The target is a bacterial DUF2383 domain-containing protein: MSSGDQSSGRETTLVDNEVYNLITTISSKLEGLAAYRKYEQDGQANDPIWRELRQQDEQAVRRLMQQLEQFAQQGKLQAR

The starting binder is a nanobody (VHH): QVQLVESGGGSVQPGGSLRLSCVVSGYTDSIHLIGWFRQVPGKGLEWVSGISRREGYTYYADSVKGRFTISQDNAKNTVYLQMNSLKPEDTAMYYCAAIVLRKDQKRVLVYWGKGTQVTVSS

Residues are numbered sequentially along each chain, not by an antibody scheme. The site is a largely hydrophobic helical surface with an adjoining strand. The binder's CDR2 covers target L30, L33, V61 and M65, while its framework residues F37, L45 and W47 meet target M65, E69, A72 and L77. CDR3 lies across target Y20, I23 and T24 and reaches the strand at E11 and L14.

All structures and outcomes here are computed predictions, untested by experiment. Each candidate is built from and compared with the template, the best design so far.

The first candidate, I99L/L101I/V110N/Y111E, is expected to hurt badly. In the template, I99 touches target I23, L101 touches target Y20 and T24, and Y111 rests on target E11. A glutamate at 111 might repel E11, but the candidate cannot be placed reliably on the target, so the cause stays open.

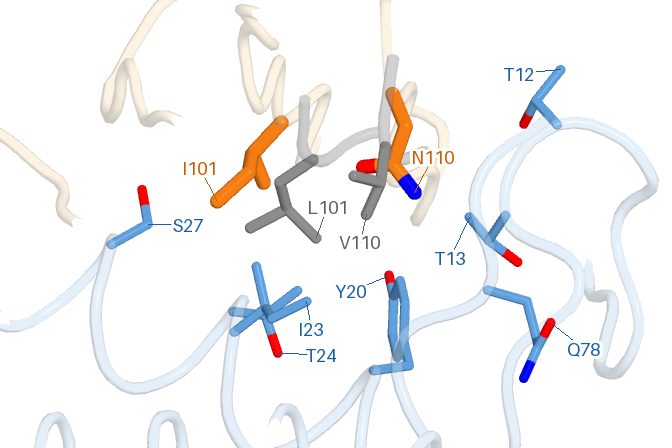
L101I and V110N near target T12, T13, Y20 and T24, with old side chains gray, new ones orange and target residues blue. Here and below, any dashes link polar atoms that lie close in one sampled model; the text follows the consensus of the predictions, so the two can differ.

With S52R/Y59S/R102T/L109F, the modelled interaction gets much weaker. No dependable binding arrangement emerges. Serine removes the ring that covered target V61 and M65, and arginine at 52 brings bulk and charge beside target L30. Either could disturb this hydrophobic patch.

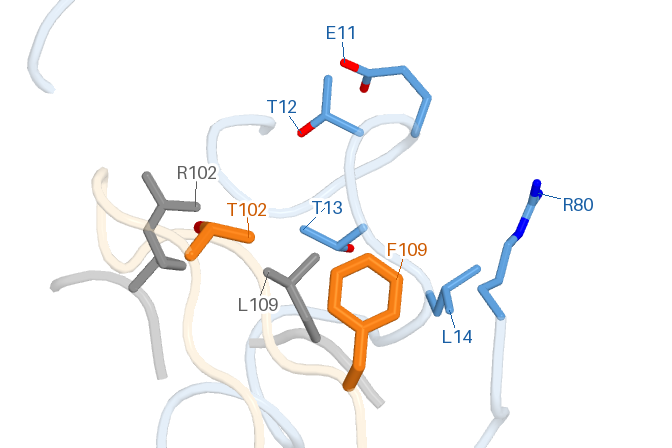
L109F and R102T, shown with target E11, T12, T13 and L14.

L109V/V110I is expected to help, and becomes the template. The binder shifts: position 109 gives up its packing on target E11, while I110, replacing a valine that made little contact, packs against target V15 and L77 and forms a backbone hydrogen bond with T13. Binder Y111 also loses its packing on target E11, but W112 gains hydrogen bonds to target E11 and T13. The benefit plausibly comes from better pairing with the target strand.

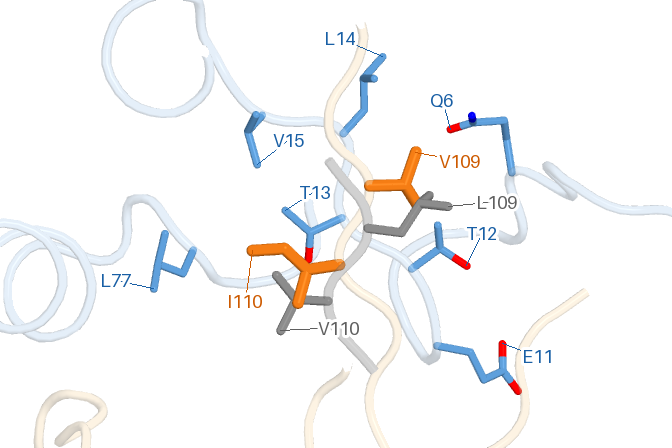
V110I and L109V beside target T12, T13, V15 and L77.

H32Y/Y111A greatly weakens the modelled interaction. Binder H32 hydrogen-bonds to target S27, and the longer tyrosine may not fit there. Y111 only grazes target E11 and T12, but without a credible model of the complex, neither substitution can be singled out.

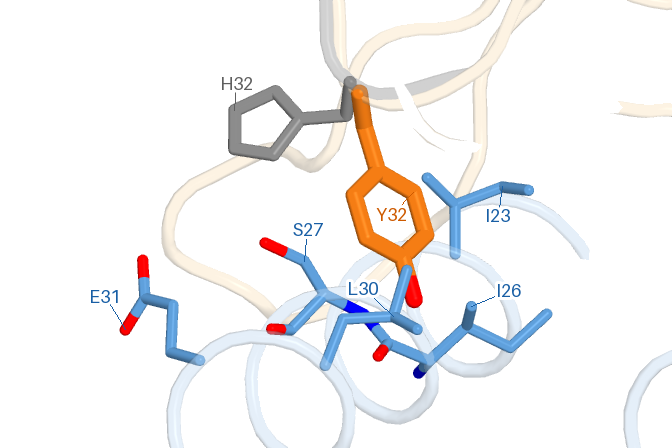
H32Y laid onto the template's pose, near target I26, S27 and L30.

The pair L101Y/K106P is expected to hurt. Tyrosine keeps the leucine's contacts with target Y20 and T24, whereas proline loses most of the lysine's packing on Y20. That loss, or proline's constraint on the loop, may be responsible.

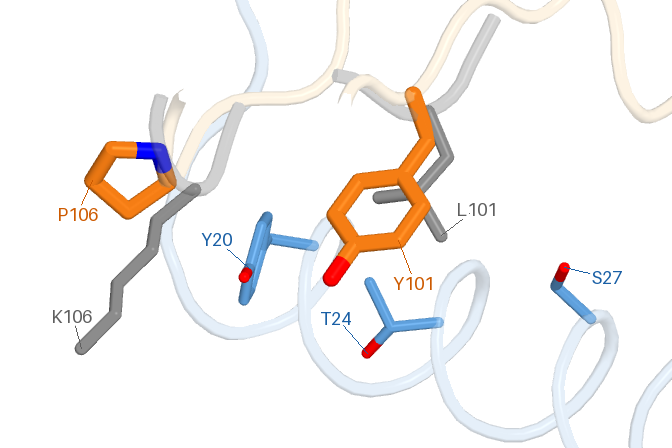
L101Y and K106P with target Y20, T24 and S27.

With L33F/K106R, the modelled interaction gets stronger, and both substitutions are kept. Binder L33 in CDR1 scarcely reached target I26 and L30, but phenylalanine packs against I23, I26, S27 and L30. R106 lies on target Y20 as lysine did, and binder Y57 gains a hydrogen bond to the backbone of target A34. The contacts suggest that the larger ring fills a gap against the helix, though its effect is not isolated.

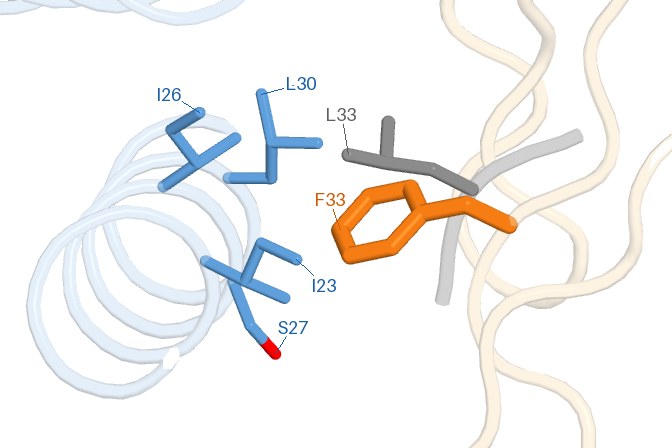
L33F facing target I23, I26, S27 and L30.

S52R/L101I/R106P/V109K is expected to hurt severely. It removes the arginine lying on target Y20 and adds positive charges near target L30 and L14. The complex is too uncertain to show which change matters.

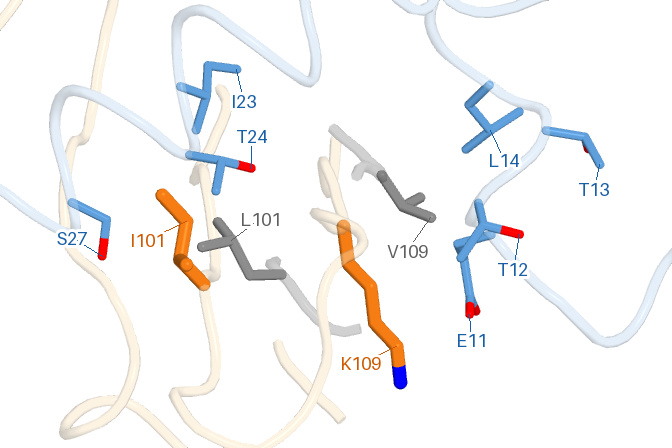
L101I and V109K with target T12, T13, L14, I23 and T24.

Y57F/R107E strengthens the modelled interaction and gives the next template. F57 loses the hydrogen bond to target A34 but now packs on that residue, as well as on target L30 and L33. E107 settles against target L14, which arginine only brushed. The hydroxyl at 57 thus appears dispensable on this nonpolar surface, although either substitution could supply the gain.

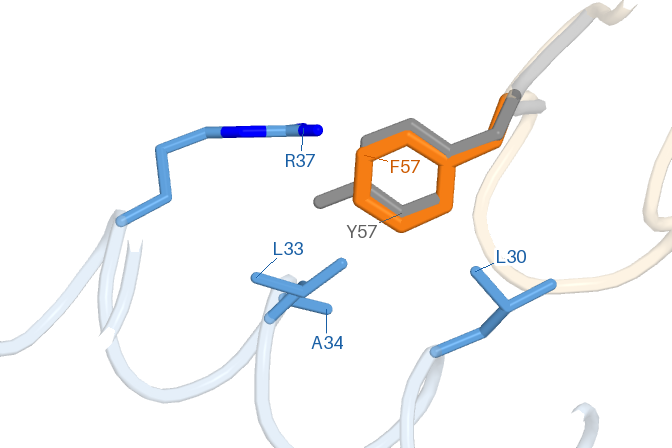
Y57F against target L30, L33, A34 and R37.

For F33S/F57K, the modelled interaction is far weaker. Both template rings cover target L30 and its neighbours. Exchanging them for a small polar residue and a charged one probably strips away hydrophobic packing, and the binder has no convincing placement.

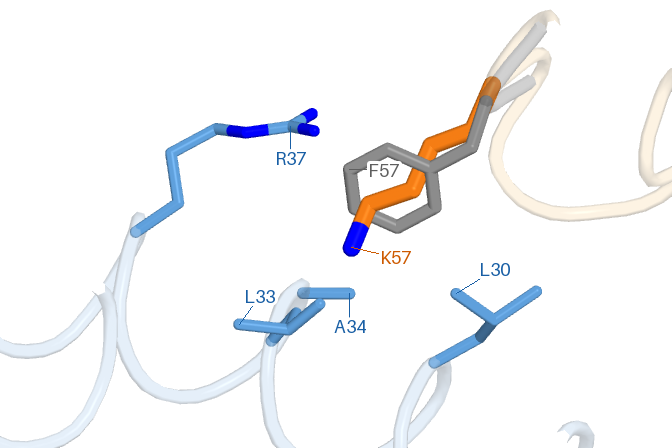
F57K superimposed on the template's pose, with target L30, L33, A34 and R37.

F33I/E107S is expected to hurt. Isoleucine only skims target I26 and M65, where phenylalanine lay along the helix, and serine loses most of the contact with target L14. Binder W47 and F57 pick up other contacts without making up the difference. Hydrophobicity alone seems insufficient at 33, since neither leucine nor isoleucine reaches as the ring does.

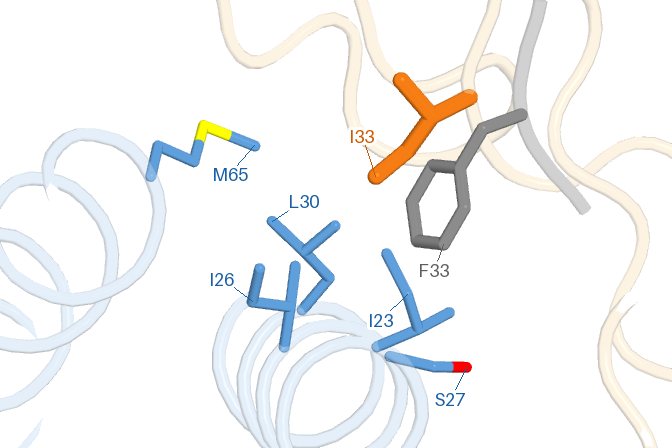
F33I among target I23, I26, S27, L30 and M65.

Substituting I110W/Y111F makes the modelled interaction much weaker. Tryptophan still touches target L77 but loses the packing on V15 and the backbone bond to T13. Binder V108 also loses a backbone bond, to target V15, and F111 has less contact with target T12 than tyrosine had. The bulky indole may pry the paired backbones apart.

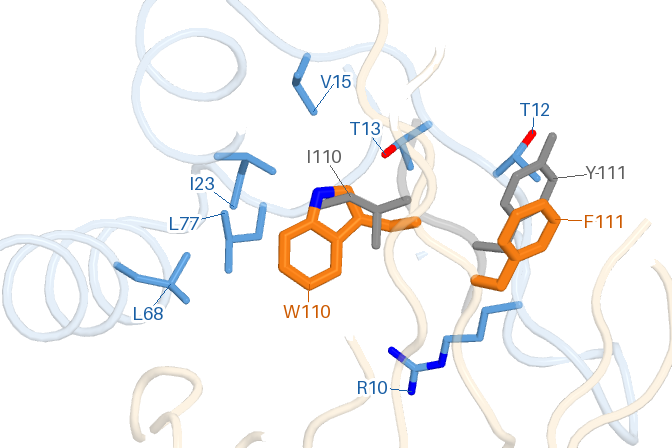
I110W and Y111F near target T12, T13, V15 and L77.

Y59R/L101H/K103R/Y111L is expected to do considerable harm. Y59 sits on target L30, V61 and M65, an unpromising environment for arginine's charge. The residues touching target T24 and T12 change too, and no trustworthy structure separates these effects.

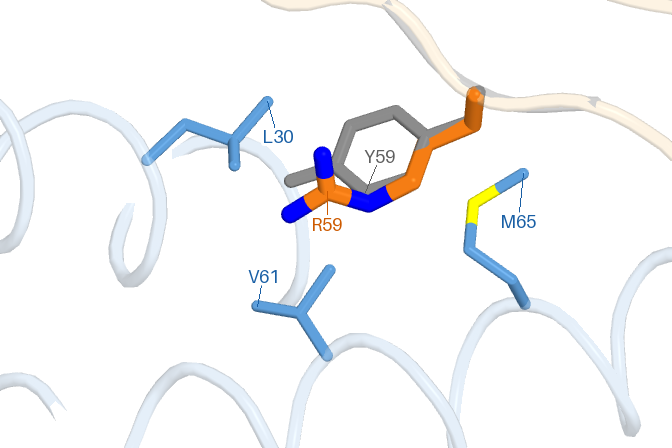
Y59R laid onto the template's pose, with target L30, V61 and M65.

I34M/E55W/L101I/D104R is expected to help, and all four substitutions enter the template. Binder E55 lay close to the like charge of target E31. Tryptophan removes that pairing and packs on E31 while retaining L30 and A34. Position 101 trades target T24 for I23, and binder F33 loses target I26. Binder positions 34 and 104 make no consistent contact before or after. Relief of repulsion is a reasonable explanation, though unproven. L101I also appeared in two much poorer candidates, which shows why a group's outcome cannot be assigned to each member.

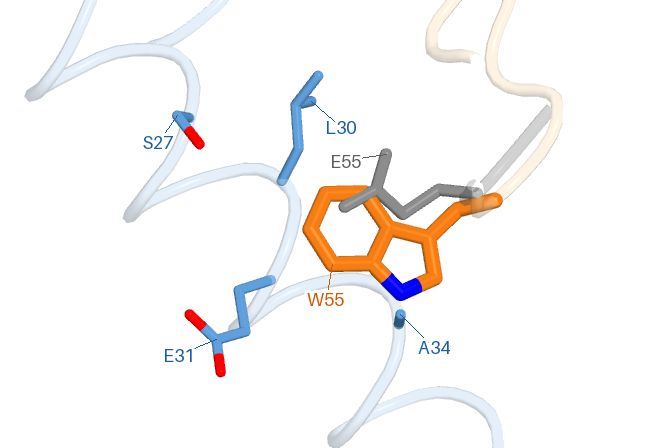
E55W beside target S27, L30, E31 and A34.

With Y59N/I99L, the modelled interaction gets weaker. Leucine preserves the contact with target I23, but asparagine loses target L30 and hardly reaches V61 and M65. The smaller, polar side chain at 59 is the likelier cause.

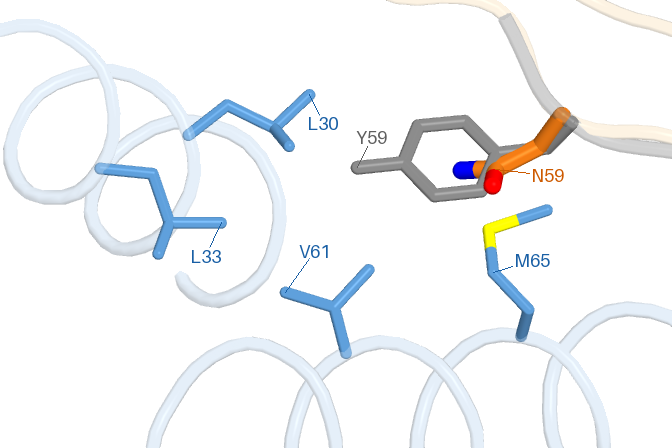
Y59N with target L30, L33, V61 and M65.

I101A/Y111G is expected to hurt greatly. Alanine no longer reaches target I23, glycine keeps little contact with target T12, and neighbouring binder W112 loses its packing on target E11 and its hydrogen bond to T13. Besides removing a side chain, glycine may loosen the segment that pairs with the strand.

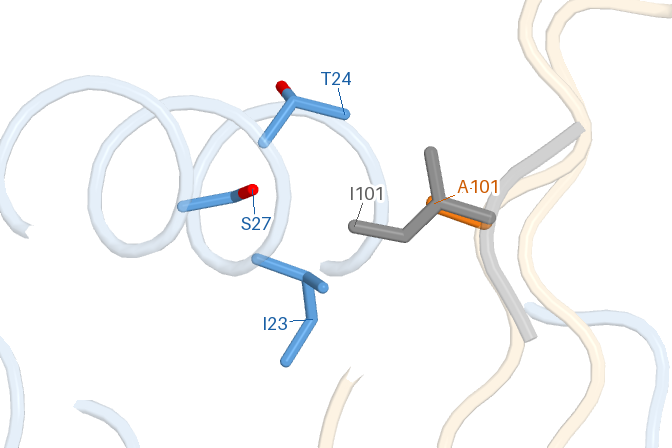
I101A near target I23, T24 and S27.

F33M/F57S/Y59H/V108R sharply weakens the modelled interaction, leaving the binder's position unresolved. Three aromatic contacts around target L30 change at once, and arginine replaces a valine nestled against target V15, Y20 and I23. Both hydrophobic patches probably suffer.

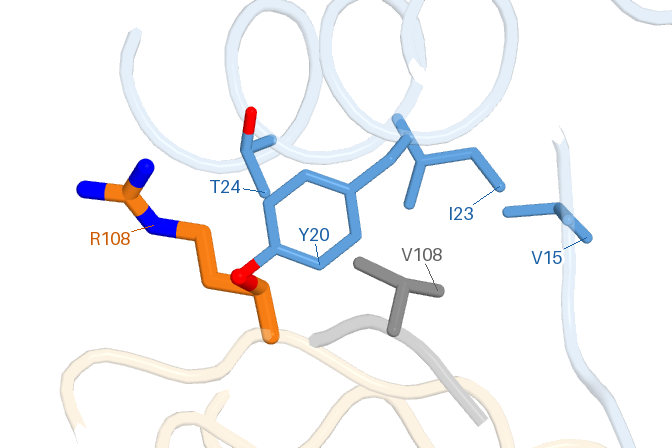
V108R with target V15, Y20, I23 and T24.

The best design carries L33F/I34M/E55W/Y57F/L101I/D104R/K106R/R107E/L109V/V110I. Its interface is predicted with confidence, and its modelled interaction is far stronger than the starting binder's.

Its sequence is: QVQLVESGGGSVQPGGSLRLSCVVSGYTDSIHFMGWFRQVPGKGLEWVSGISRRWGFTYYADSVKGRFTISQDNAKNTVYLQMNSLKPEDTAMYYCAAIVIRKRQREVVIYWGKGTQVTVSS

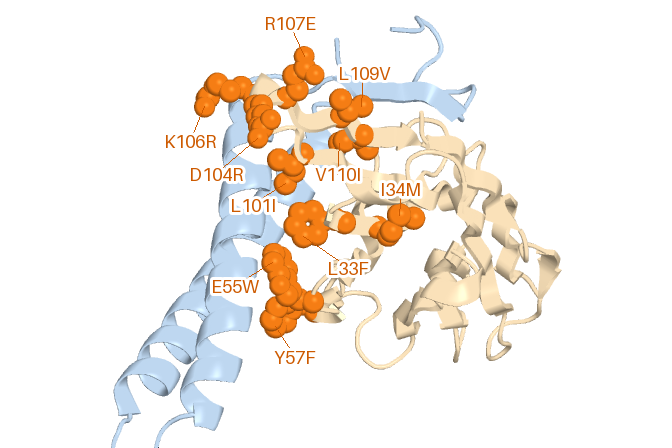
The final complex, with the target pale blue, the binder pale orange and side chains that differ from the start as orange spheres.

Against this target, the predictions favor an aromatic cluster of binder F33, W55, F57 and Y59 around target L30, with Y59 extending to V61 and M65. They favor aliphatic residues at binder positions 99, 101 and 108 around target I23, and a long side chain at 106 on target Y20. Along the strand, binder V108, I110 and W112 make backbone bonds to target V15, T13 and E11, with isoleucine fitting well at 110 and tyrosine retained at 111. Framework F37, L45 and W47 complete the interface but are never varied.

The features to avoid, all inferred from combined substitutions, are small polar or charged residues in the aromatic cluster, a negative charge beside target E31, proline at 106, excess bulk at 110, and truncation at 101 or 111.